# Designing a minibinder against RecX

The target was the regulatory protein RecX from Paenalcaligenes.

Target sequence: MDFLSRREHSRLELQRKLQRHSDDLEAINQLLDELQAQNWLCDERFTQSLINRRAHKFGTRRLLQELRQQGIDAQHIDLALEQLQDSEFERALEVWERKFGTAPTDQKSYAKQHRFMASRGFSPDLLRKILDRFNEAI

Starting binder sequence: MSARERLLEILEKLYEEITKNPEYADEAQYAMDLIREKGDPGAITRGAAMLFSLLEDLEEEEEEEEE

All structures here were modelled, so every effect on binding is a prediction rather than a measurement.

## Target K17, H21 and their surroundings

The first design swapped E to I at position 56, in the binder's third helix, and predicted affinity stayed about level. The glutamate had formed a salt bridge with target R7, whereas isoleucine lay against target H9 and K17. Binder E60 took over the bridge to R7, which may have offset the loss. The starting binder remained the current lead.

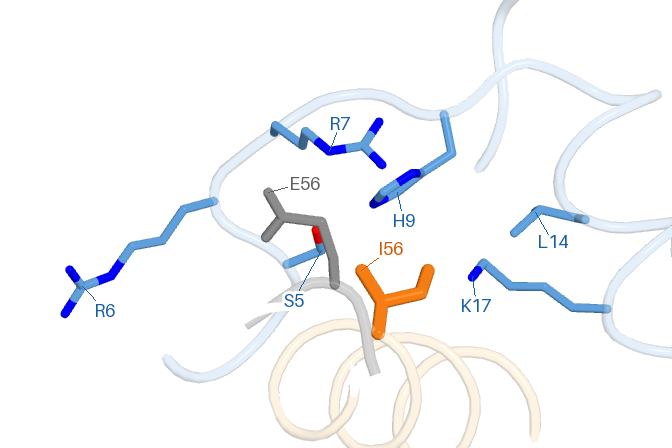
E to I at position 56 near target R7, H9 and K17, with the old side chain gray, the new one orange and target residues blue. Here and below, any dashes link polar atoms that lie close in one sampled model; the text counts only contacts that most of the models share.

Swapping L to K at position 14, in the first helix, gave a far poorer predicted binder. The leucine had only grazed target H21, and the variant could not be placed reliably on the target. A positive charge near target K17 and R20 may have been unwelcome, or the leucine may have supported the binder's own fold.

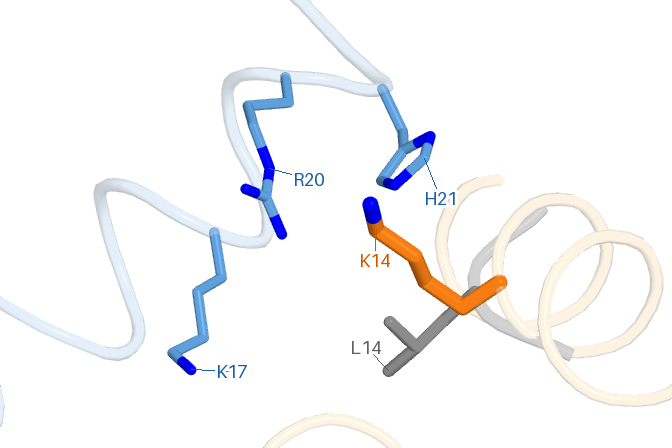
L to K at position 14, overlaid on the earlier pose, with target K17, R20 and H21.

Next door, K to L at position 13 weakened the modelled interaction. The lysine had rested against target H21 and hydrogen-bonded to its backbone. Leucine's side chain cannot donate such a bond, a possible cause, although the variant's position was too uncertain to confirm it.

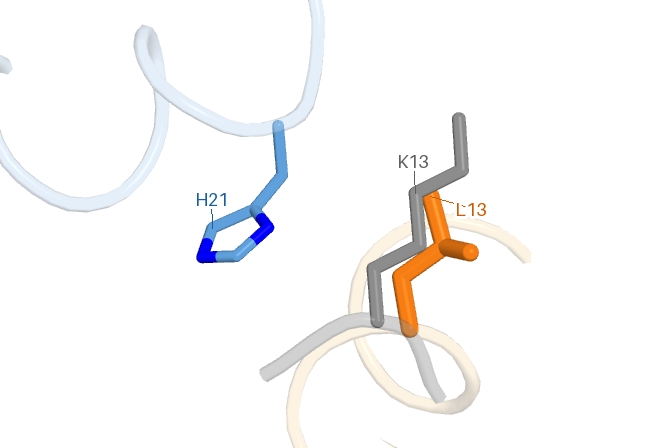
K to L at position 13, beside target H21.

Predicted affinity also decreased with F to T at position 52. This third-helix ring had nestled among target L14, L18, L35 and W40. No dependable binding arrangement emerged for threonine, which was probably too small and polar to cover that hydrophobic patch.

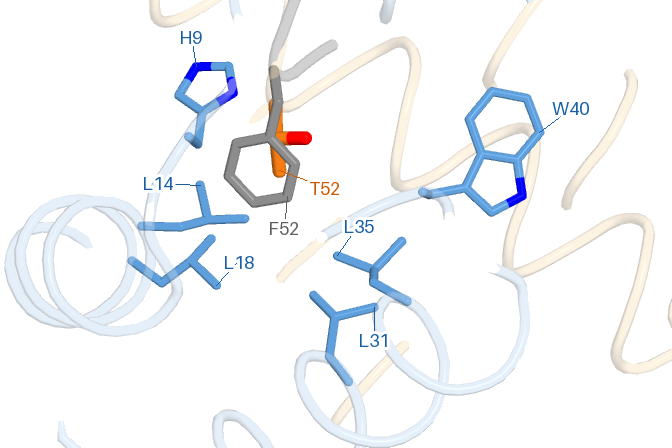
F to T at position 52, with target L14, L18, L35 and W40.

The swap of E to Y at position 59 was predicted to be harmful. It removed the charge behind a salt bridge to target K17 and left the binder's placement uncertain. None of these swaps was kept.

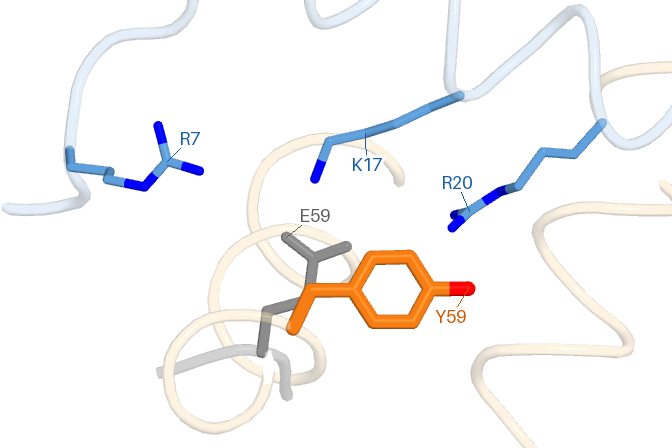
E to Y at position 59, overlaid on the earlier pose, with target R7, K17 and R20.

## Target W40 and the surface facing helix 1

With S to Y at position 53, in the third helix, the binder was predicted to bind more tightly. Serine had touched target R6. Tyrosine kept that contact and reached target W40, lying against it and forming a hydrogen bond, while binder T45 also met W40. The ring's reach apparently outweighed losses along the first helix, including the bond from binder K13 to the target backbone. This design became the current lead.

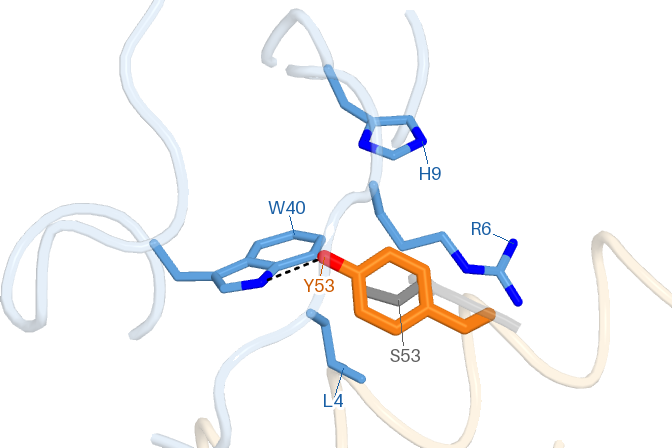
S to Y at position 53, with target R6 and W40.

Changing A to L at position 3 made little difference to predicted affinity. Alanine had hardly reached target Q30, while leucine contacted target E26, A27 and Q30. However, binder F52 lost its contact with target W40, and binder Y53 its hydrogen bond there, so gains and losses may have cancelled. The swap was dropped.

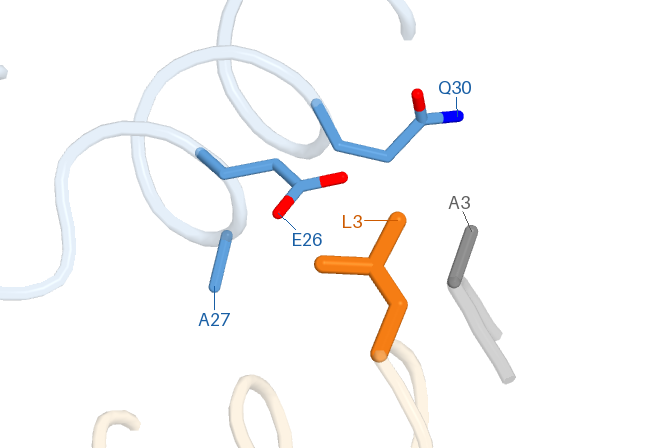
A to L at position 3, with target E26, A27 and Q30.

The swap of E to H at position 17 was predicted to be harmless, but brought no gain and was not kept. Both side chains leaned on target H21, suggesting that this contact did not need a negative charge.

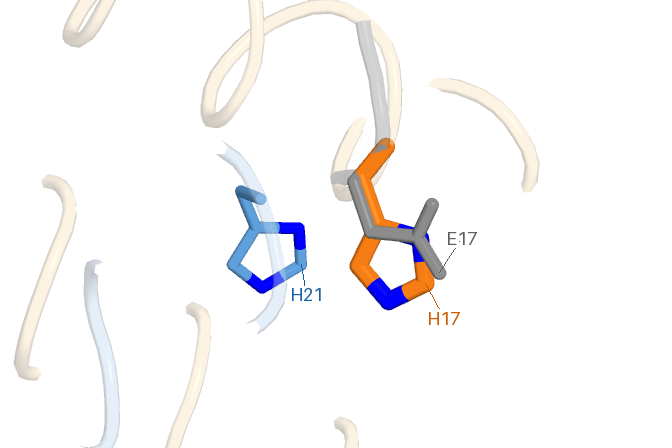
E to H at position 17, beside target H21.

After R to F at position 6, the modelled interaction was about as strong as before. The binder's arginine had formed salt bridges with target D24 and E26, whereas the ring lay across target E26, A27 and Q30. Surface contact seemed able to replace charge pairing here, even though binder F52 and E59 lost contacts too. The current lead stood.

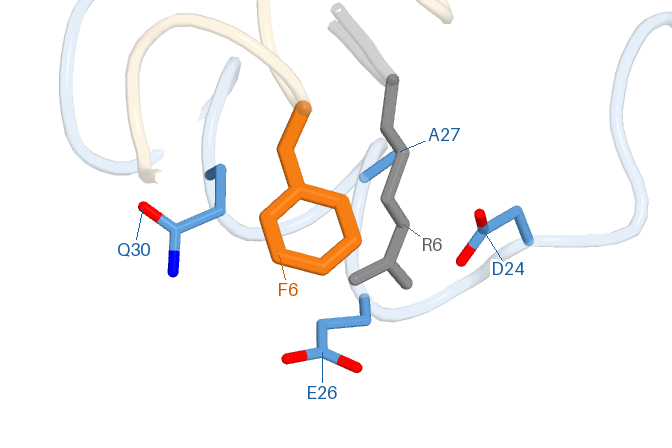
R to F at position 6, with target D24, E26, A27 and Q30.

## Along the binder's third helix

The next design repeated E to Y at position 59, now alongside binder Y53, and predicted affinity decreased sharply. In the current lead, the glutamate paired with both target K17 and R20. The tyrosine variant again lacked a trustworthy pose. Losses in both backgrounds suggested that this basic patch needed an acidic partner.

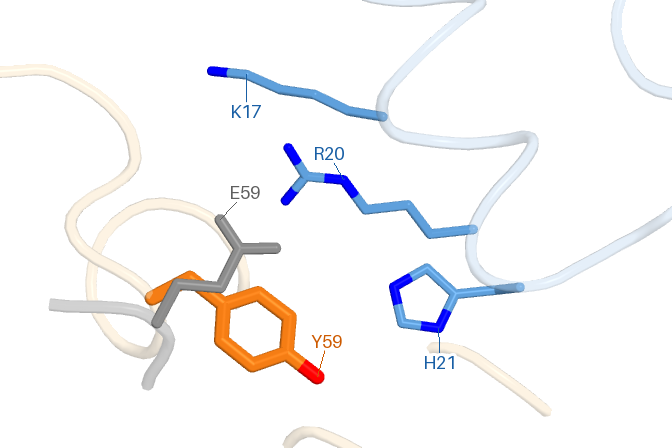
E to Y at position 59, with target K17, R20 and H21.

With D to T at position 57, the binder was predicted to bind much more weakly. Aspartate had made a salt bridge with target R6, which neutral threonine scarcely reached. Binder F52 and Y53 also lost contact with target W40, so the bridge may have helped seat the whole helix.

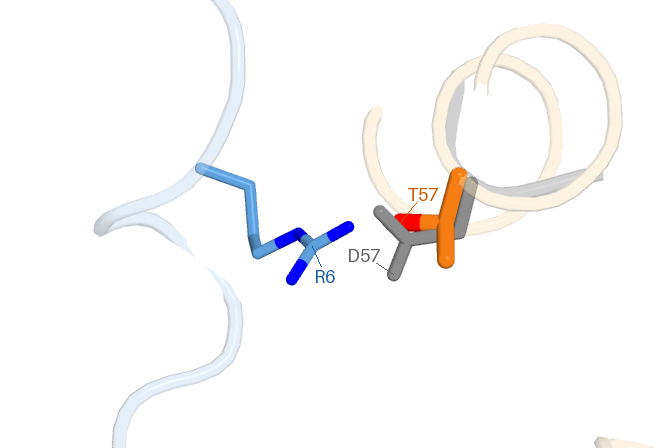
D to T at position 57, with the old binder overlaid on the new pose and target R6 drawn.

Replacing P with E at position 41 likewise proved very harmful in the predictions. Proline had sat against target E34, and the swap put a negative charge beside that acid, which probably repelled it. Binder F52 also drew away from target W40, and binder Y53 lost its hydrogen bond to that residue.

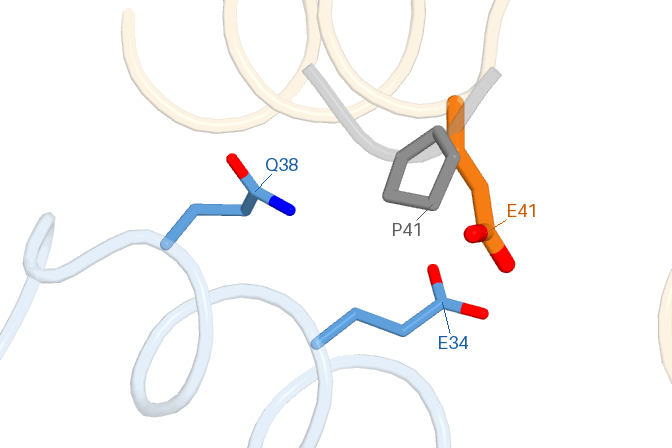
P to E at position 41, with target E34 and Q38.

Going from Y to N at position 53 produced a poorer predicted binder. Where tyrosine had pressed against target R6 and W40, asparagine only skimmed them and their neighbours. Since serine had also fared worse than tyrosine, the site seemed to reward a large ring over a small polar group. The current lead was retained through all these designs.

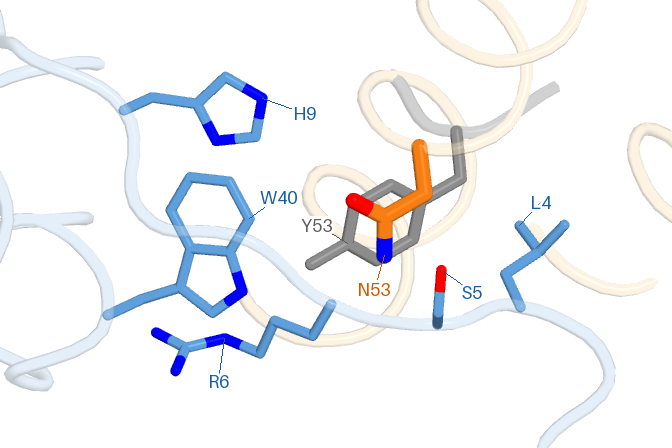
Y to N at position 53, with target L4, S5, R6, H9 and W40.

## Helices 1 and 3 and the N-terminus

Shortening I to V at position 10 increased predicted affinity. Isoleucine had contacted target A27 and I28. Valine kept both and added target S22, which binder K13 now touched as well. The smaller side chain may have let the first helix settle closer, and this design became the current lead.

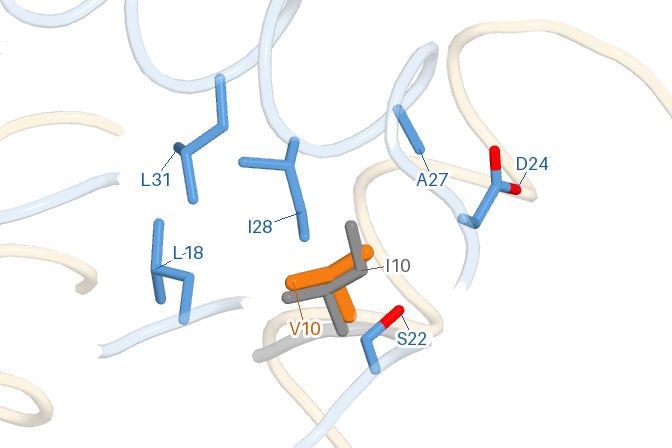
I to V at position 10, with target S22, A27 and I28.

The swap of T to A at position 45 left the modelled interaction essentially unchanged. Threonine had touched target L35, Q38 and W40, but alanine reached only Q38, and the hydrogen bond from binder Y53 to target W40 disappeared. Those contacts apparently contributed little, and threonine stayed.

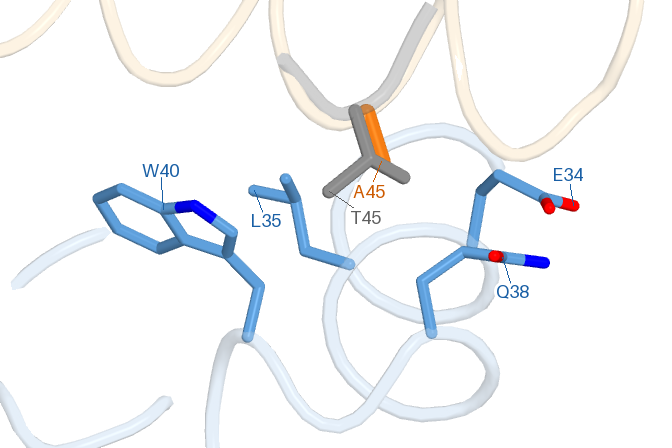
T to A at position 45, with target L35, Q38 and W40.

A better predicted binder came from A to M at position 49. Alanine had touched target W40, and the longer, flexible methionine extended to target L35 as well, plausibly filling hydrophobic space. Binder T45 gained a hydrogen bond to W40, and binder E27 met target M1. Binder Y53 left W40 altogether, so that pairing appeared dispensable here. The design became the current lead.

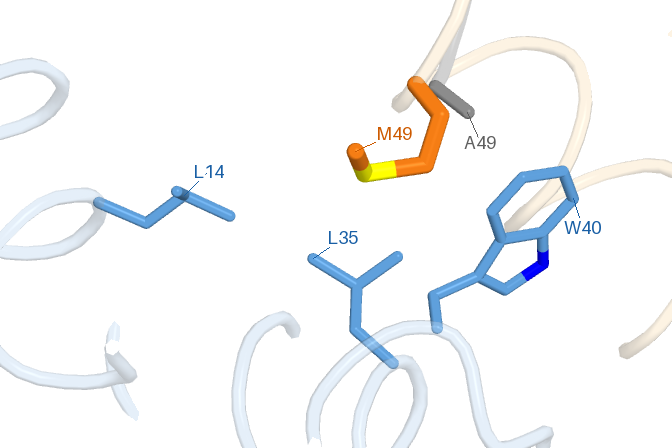
A to M at position 49, with target L14, L35 and W40.

Swapping S to T at position 2 was neutral for predicted affinity. Neither side chain in this terminal loop made lasting contact with the target, and the swap was not adopted.

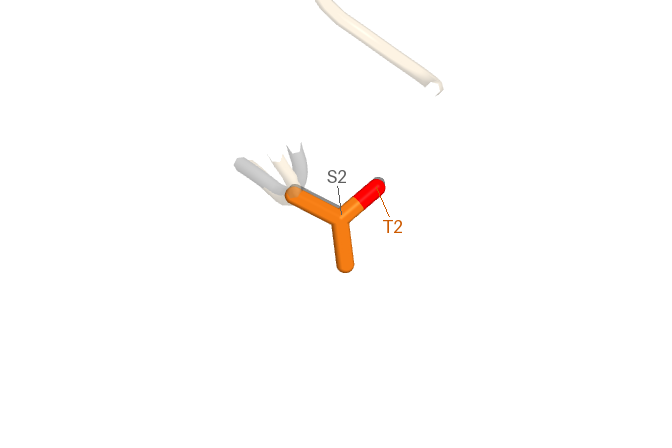
S to T at position 2, with no target residue near enough to be drawn.

## What the RecX surface favors

The best design combined S to Y at position 53, I to V at position 10 and A to M at position 49. It was a far better predicted binder than the starting sequence, and its interface was modelled with confidence.

Final binder sequence: MSARERLLEVLEKLYEEITKNPEYADEAQYAMDLIREKGDPGAITRGAMMLFYLLEDLEEEEEEEEE

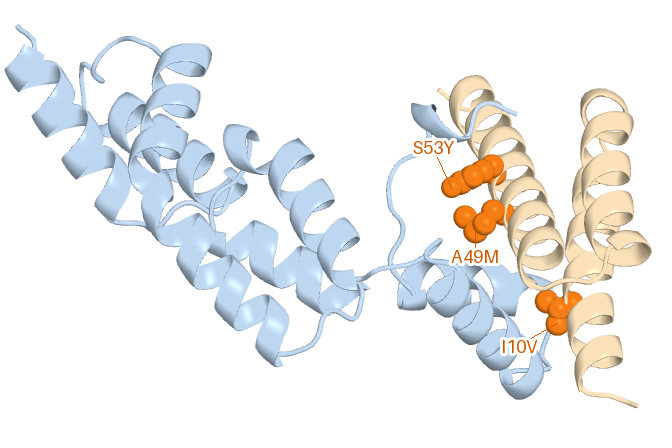
The final complex, with the target pale blue, the binder pale orange and the changed side chains as orange spheres.

The predictions favored large, hydrophobic or aromatic side chains in the middle of the binder's third helix. In the final model, binder M49 covered target L35 and W40, binder F52 met target H9, L14 and K17, and binder Y53 lay against target M1, F3 and R6. Acids further along that helix answered the target's positive charges: binder D57 paired with target R6, and binder E59 with target K17 and R20. On the first helix, the predictions preferred compact valine at position 10, against target S22 and I28, along with lysine at 13 and leucine at 14.

Binder positions 2, 3, 6, 17, 45 and 56 tolerated the swaps tried. The predictions argued against small polar residues at 52 or 53, loss of the acids at 57 or 59, leucine at 13, a positive charge at 14, and an acid at 41 facing target E34.